# Reshaping a nanobody interface on gluconokinase

The target was gluconokinase from Actinomycetota, an enzyme that phosphorylates gluconate; the sequence may cover just one domain. Its site combined two partly helical segments with nearby loops.

Target: MPVVIVVMGATGTGKSTLAAALATSLAWEFQEGDDLHPASNIAKMAAGEALSDDDREPWLDRISAWIETRLQTQLPAVITCSALKRQYRDRLAAAGVAFVHLNPDRETIANRLAQRTGHFMDASLLESQLELLEPLASDEVGLVVDGNEQTGPLAASVIGRLGLTVKR

Starting nanobody: QVQLQESGGGLVQAGGSLRLSCAASGSSLYSYITGWYRQAPGKQRELVAVIFGDTIYVADSVKGRFTISRDNAKNTVYLQMDSLRPEDTAVYYCNALPADFYSARYWGQGTQVTVSS

In silico complex, binder last:
Amino acid sequence: MPVVIVVMGATGTGKSTLAAALATSLAWEFQEGDDLHPASNIAKMAAGEALSDDDREPWLDRISAWIETRLQTQLPAVITCSALKRQYRDRLAAAGVAFVHLNPDRETIANRLAQRTGHFMDASLLESQLELLEPLASDEVGLVVDGNEQTGPLAASVIGRLGLTVKR
Amino acid sequence: QVQLQESGGGLVQAGGSLRLSCAASGSSLYSYITGWYRQAPGKQRELVAVIFGDTIYVADSVKGRFTISRDNAKNTVYLQMDSLRPEDTAVYYCNALPADFYSARYWGQGTQVTVSS
């Protein structure tokens, strides 16, 4: 059974909402992976630049260290991380870690982003994220879940499929 | 939806101070990368300072002179500008970028800062 759940997926998939619901239902700690970005990454994104793999290294190091602390102390938690490429997931993977890939279709992602911004998101920005996505391989520990479903039933499904028990 | 309103610009002599304010409505700025950008005549807009959660970045050109802060209760981000120089003359813009990094940014209308020698 996992000790750490990594909720992953492209921008606009609802990762934080699902992760928070999972953490609440399990009585586990919740961590936003984006909060672990170094200041230099925040500055680069603020300048309108995409992060390179070199930029992601120190961020992934921080996430990996945070996960390792949870595994060593057996204090279970849920963390968000887009983790779109296999190489990023390999940095985070360990015994006791499971990935949950929140995978709504493109129309659902576009609608959610438009609601948040009040304008339709540029399709090229969404498409570039989806082109980076490398699906979970059969040798990776994790689940792909239908991101078109409501959060409550979706969280219950994830908990059941991971063999975990609600602690409310 | 975030709407941003800048204030606090004006004319100041070199060595002086100004405090810019960016008041937001619609959503809490805590979860946005929020900060200040400036554009001098004939130059590209450049990043001055941003705050995201508890993380702060200040551009090297103004480090030690400019300080960014946020008041969560007022949903307002401030730029304290000290030891102003004529080269700080620019239109200063507030901007909020949702944390997902790919959504549209929200810009204020800008406030002019003019530093006379």

Every structure and outcome here was computed, with nothing measured in an assay. Numbering runs sequentially along each chain rather than by an antibody scheme.

Initially, the binder's CDR2 lay against the target's Asp34 to Ala46 segment, while CDR3 reached across to target Thr11 and Arg116. Each candidate was built on and compared with the baseline, the best design so far.

## CDR3 and its neighbours

The first candidate was F101Q/R105P. Binder Phe101 had rested on target Met45, and binder Arg105 had hydrogen-bonded to the backbone of target Ala46. Predicted binding stayed level, and the baseline was kept. Gln101 retained target Met45, added Leu51 and hydrogen-bonded to Arg56, while Pro105 made no lasting contact, so gains and losses may have cancelled.

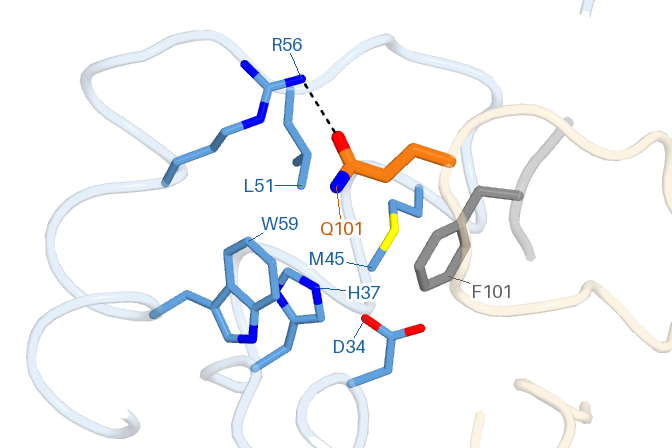
F101Q is shown with the old side chain gray, the new one orange, and target residues including Met45, Leu51 and Arg56 blue. Throughout, dashed lines are the polar contacts of just the one model drawn; a bond that most other predictions lack is treated as absent in the text.

Y57M/Y102S replaced two binder tyrosines, the first touching target Ala43 and the second Thr11 and Gln129. Modelled binding went down sharply. The binder could not be placed reliably, leaving the cause unresolved.

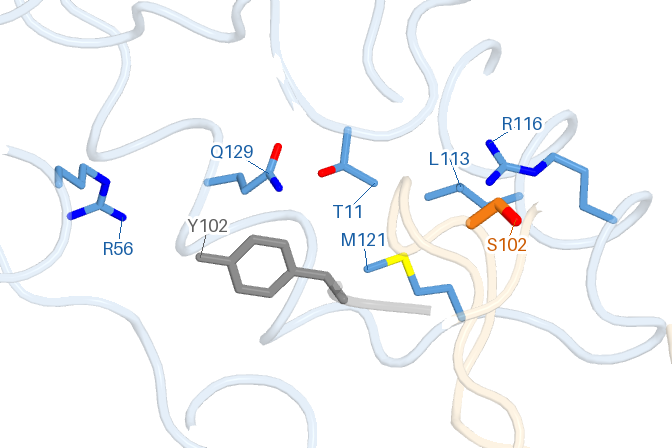
Y102S is overlaid on the baseline pose near target Thr11 and Gln129.

I33V/Y102F shortened binder Ile33, which touched target Ile42, and removed the hydroxyl from the ring beside target Thr11 and Gln129. The pair was expected to weaken binding greatly. Although both changes were conservative, no dependable arrangement emerged to explain the loss.

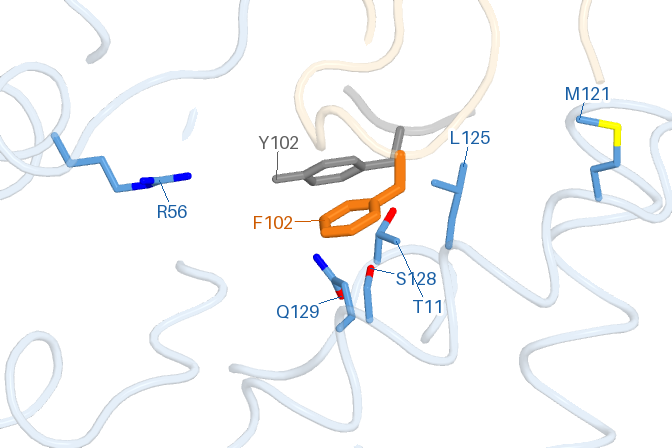
Y102F is shown with target Thr11, Met121 and Gln129.

T55I/D100S changed binder Thr55, beside target Ala39, and binder Asp100, which touched target Thr11 and formed a salt bridge with Arg116. Predicted binding dropped. The new contacts were uncertain, but serine cannot supply the bridge's negative charge, a plausible cost.

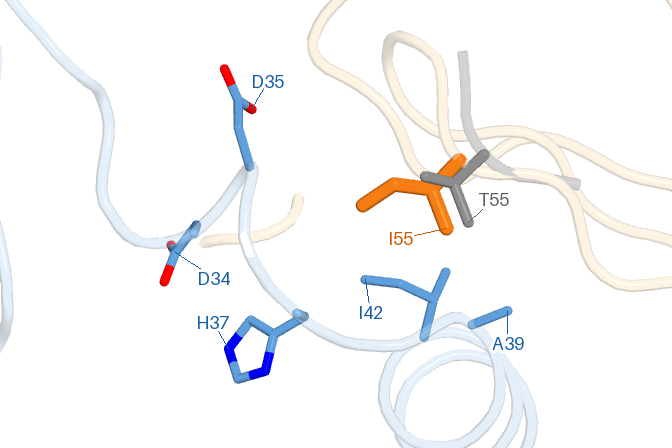
T55I is shown with target Asp35, Ala39 and Ile42.

D100H/R105Y replaced the binder's partners for target Arg116 and the Ala46 backbone. Computed binding went down steeply, and no placement was trustworthy. Histidine, usually neutral, was probably a poor substitute for an acid facing arginine.

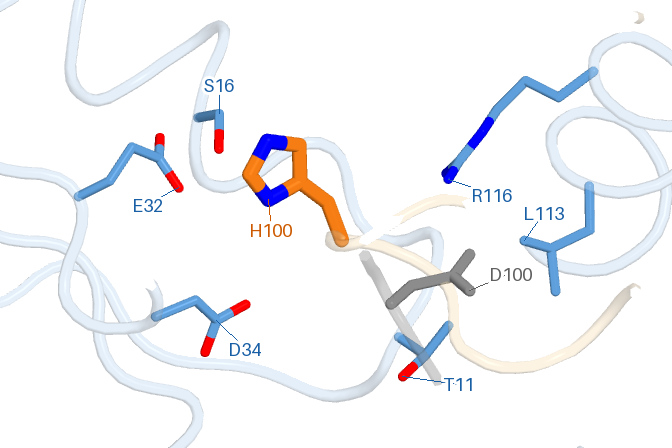
D100H is overlaid on the baseline pose near target Thr11 and Arg116.

D100S/R105M put serine and methionine in place of the same partners of target Arg116 and Ala46. This was expected to weaken binding severely. The geometry was again unresolved, and the missing acid remained a suspect.

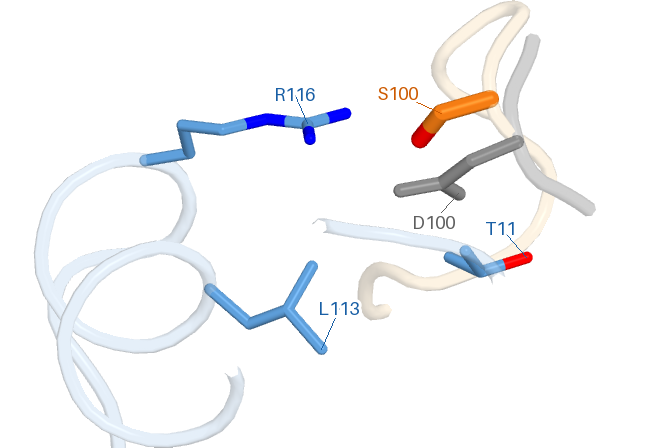
D100S is overlaid on the baseline pose near target Thr11, Leu113 and Arg116.

## CDR2 and the helical face

F52Y/R105I added a hydroxyl to binder Phe52, which lay against target Asp34 and Ile42, and removed the arginine bonded to target Ala46. Predicted binding fell far below the baseline. Without a credible complex, neither change could be singled out.

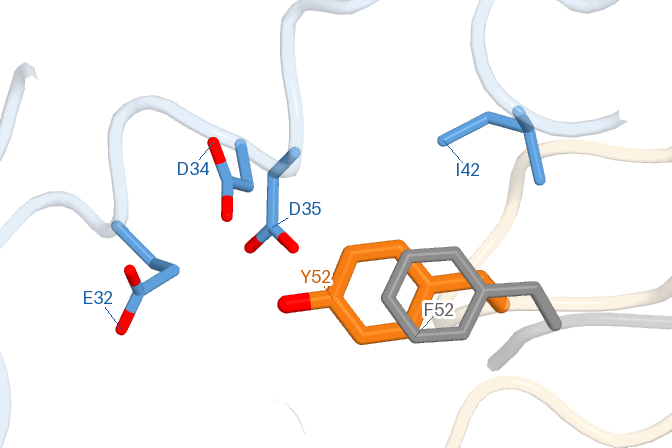
F52Y is shown with target Asp34, Asp35 and Ile42.

Y57G/S103G stripped the side chains from binder Tyr57, on target Ala43, and binder Ser103, which grazed target Leu113, Arg116 and Thr117. Modelled binding went down heavily, with no settled orientation. Lost packing and glycine's flexibility may both have contributed.

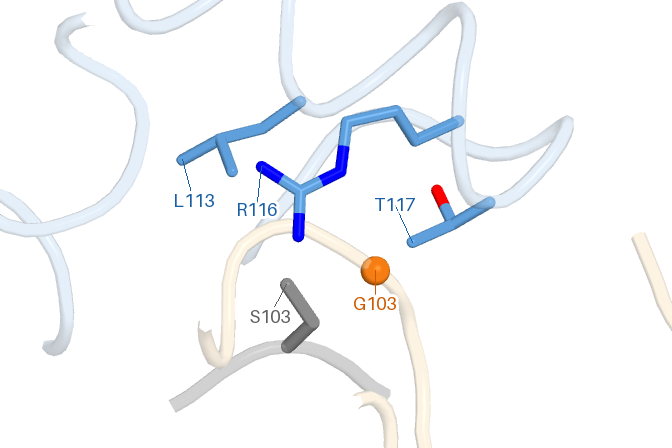
S103G is overlaid on the baseline pose near target Leu113, Arg116 and Thr117.

G53S/T55I changed binder Gly53, which had no consistent contact, and Thr55, which touched target Ala39. The pair was expected to improve binding and became the baseline. Ser53 met target Asp35, while Ile55 spread across target Asp35, His37, Ala39 and Ile42. Broader packing likely helped, though the credit could not be divided. The result also pointed to D100S as the liability in T55I/D100S.

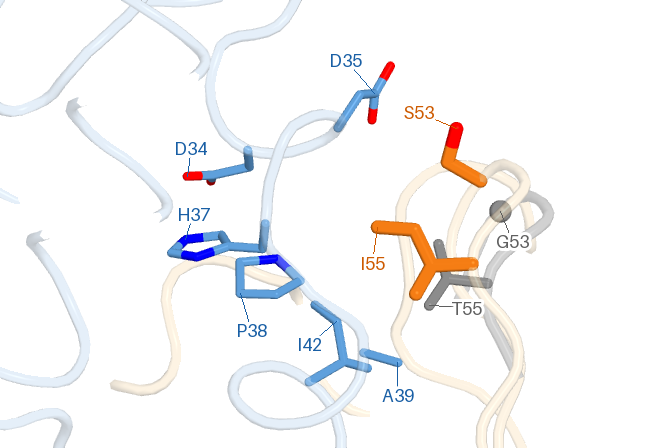
G53S/T55I is shown with target Asp35, His37, Ala39 and Ile42.

## Binder loops across both target segments

F52Y/Y102L/R105W altered binder Phe52, on target Asp34 and Ile42; binder Tyr102, now on target Thr11, Met121 and Gln129; and the arginine bonded to target Ala46. Predicted binding dropped sharply. Tyr52 kept both neighbours, but Leu102 only brushed target Leu125 and Trp105 found no stable partner. Binder Val50 also left target Ala46, and binder Tyr106 lost a hydrogen bond to the target's Thr117 backbone, suggesting a looser grip on both segments.

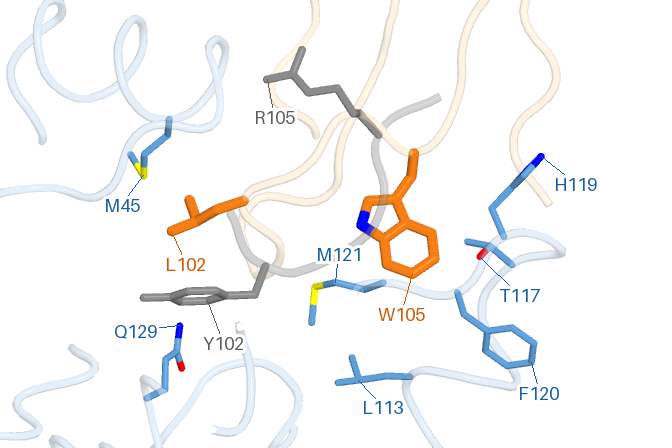
Y102L/R105W is shown with target Met45, Met121 and Gln129.

I33P/D100R replaced the binder isoleucine on target Ile42 and the aspartate paired with target Arg116. Computed binding went down by a wide margin. No reliable complex emerged, but repulsion between arginines and proline's constraint on CDR1 were both plausible causes.

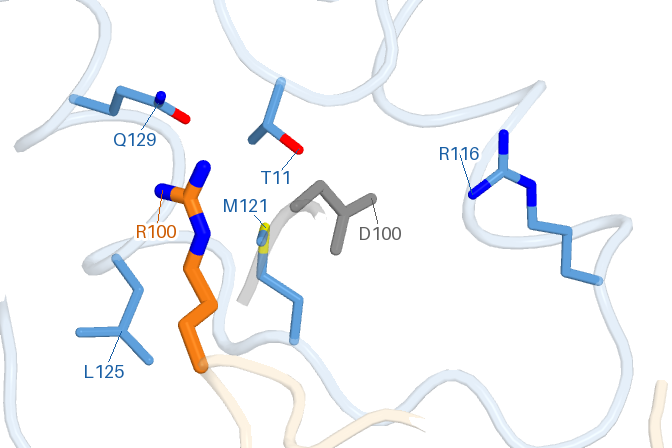
D100R is overlaid on the baseline pose near target Thr11 and Arg116.

S53N/R105Y enlarged binder Ser53, against target Asp35, and exchanged the arginine bonded to target Ala46. It was expected to weaken binding greatly. The binder's position was too uncertain for contacts to explain why.

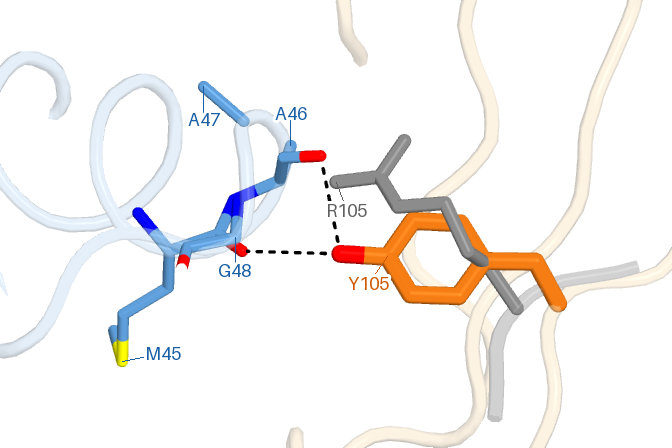
R105Y is shown with target Met45, Ala46, Ala47 and Gly48.

A99L/Y102I changed binder Ala99, in faint contact with target Asp34, and binder Tyr102, on target Thr11, Met121 and Gln129. Predicted binding rose, and this became the baseline. Leu99 reached target Asp34 and Met45, Ile102 settled among target Leu113, Met121 and Leu126, and binder Gln1 regained a backbone hydrogen bond with target Arg116. Better nonpolar packing was a likely reason, though neither change was tested alone.

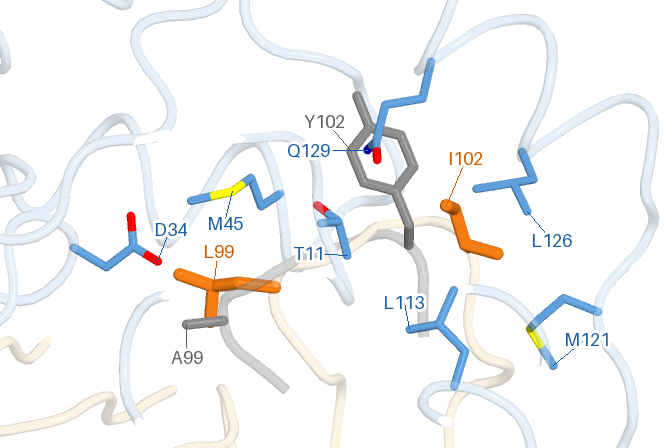
A99L/Y102I is shown with target Asp34, Met45, Leu113, Met121 and Leu126.

## CDR3 and its flanks

F101L/A104F changed binder Phe101, on target Met45, and binder Ala104, which had no regular partner. Modelled binding stayed put, as did the baseline. Leu101 met target Thr11 and Leu113, and Phe104 met target Thr117, Met121 and Leu125. Binder Ile102, however, left its hydrophobic patch for target Met45, so the loop appeared to have traded contacts evenly.

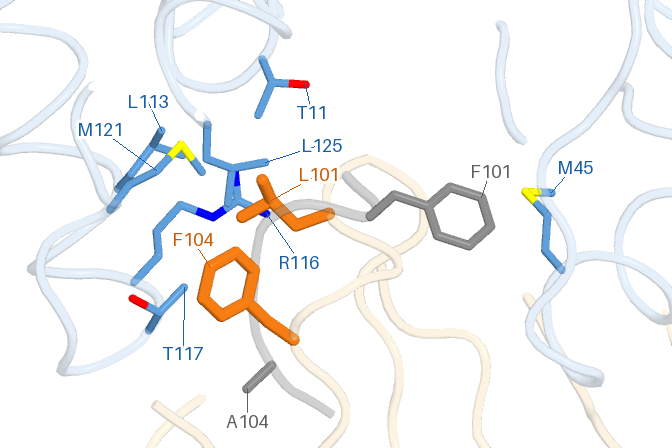
F101L/A104F is shown with target Thr11, Leu113, Thr117 and Met121.

Y32V/Y106D replaced binder Tyr32, which skimmed target Arg116, and binder Tyr106, bonded to the target's Thr117 backbone. It was expected to leave binding about as it was, and was not carried forward. The binder shifted, leaving Val32 without a steady partner and Asp106 just reaching target His119. Binder Asp100 and Gln1 lost their bonds to target Arg116. New packing may have compensated, with binder Val50 on target Ile42 and binder Phe101 on target Thr11 and Leu113.

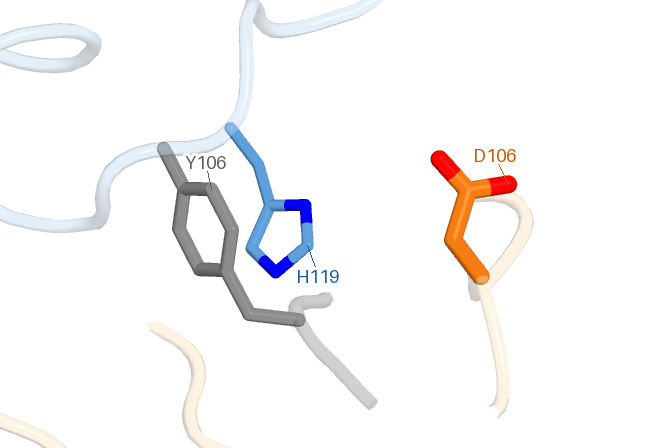
Y106D is shown near target His119, with the old binder overlaid on the new pose.

L97F/F101L/A104F changed binder Leu97, which lightly touched target Met45 and Ala46, together with binder Phe101, on target Met45, and the binder's unengaged Ala104. Predicted binding rose, and all three changes entered the baseline. Phe97 pressed against target Met45 and Ala46, Leu101 made only glancing contacts, and Phe104 lay on target Thr117 and His119. Binder Ile102 moved to target Met45 and Glu49. Since F101L/A104F alone had been neutral, L97F made the difference in this setting, probably because its larger ring filled space that leucine had left open.

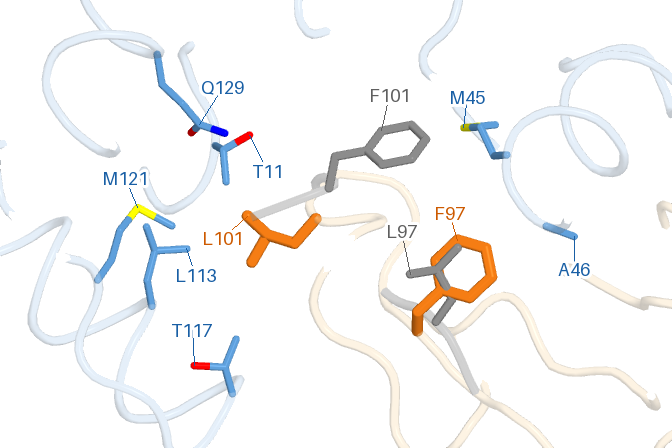
L97F/F101L is shown with target Thr11, Met45, Ala46 and Leu113.

## Contacts from all three CDRs

Y32A/I55R/L101K changed binder Tyr32, near target Arg116; binder Ile55, on target Asp35, His37, Ala39 and Ile42; and binder Leu101, loosely beside target residues including Leu113 and Arg116. Computed binding went down steeply. No placement was convincing, although swapping nonpolar side chains for positive ones may have spoiled CDR2 packing or repelled target Arg116.

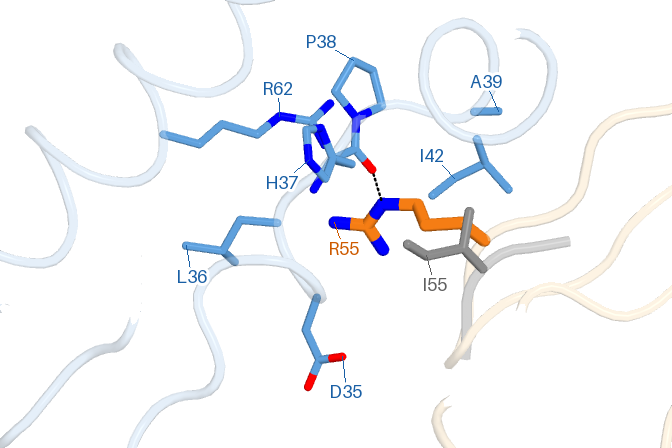
I55R is shown with target Asp35, His37, Ala39 and Ile42.

## The whole interface

The best design carried G53S/T55I/L97F/A99L/F101L/Y102I/A104F. It was predicted to bind far better than the start, with a confidently modelled interface.

Final nanobody: QVQLQESGGGLVQAGGSLRLSCAASGSSLYSYITGWYRQAPGKQRELVAVIFSDIIYVADSVKGRFTISRDNAKNTVYLQMDSLRPEDTAVYYCNAFPLDLISFRYWGQGTQVTVSS

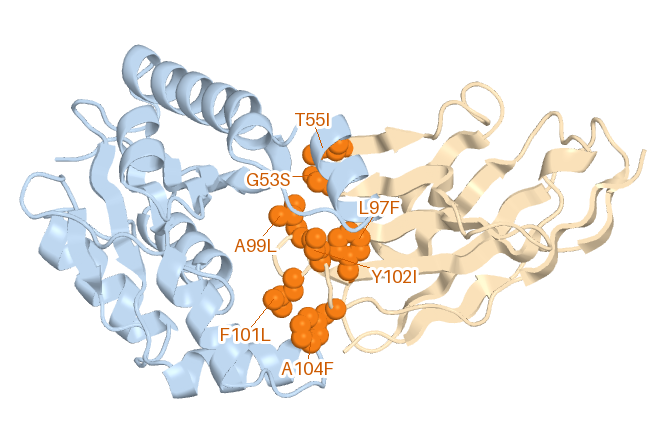
The final complex is shown with the target pale blue, the binder pale orange, and side chains differing from the start as orange spheres.

The predictions favored broad nonpolar cover over target Ala39, Ile42, Ala43, Met45 and Ala46. The binder supplied it with aromatic rings at 52, 57 and 97 and aliphatic side chains at 33, 55, 99 and 102. Polar contacts surrounded this core: the binder's small Ser53 hydrogen-bonded to target Asp35, its acidic Asp100 paired with target Arg116, and its Gln1, Arg105 and Tyr106 bonded to the target backbone. Binder position 101 was more permissive, tolerating glutamine or leucine.

The predictions disfavored every candidate that replaced binder Asp100, Ile33, Phe52 or Tyr57, put a sizeable hydrophobic or aromatic residue at 105, or added positive charge at 55 and 101. Those changes always came with others, and predicted binding survived both proline at 105 and a shifted pose lacking the salt bridge. On balance, the models favored keeping the polar anchors while filling the gaps along the target's helical face.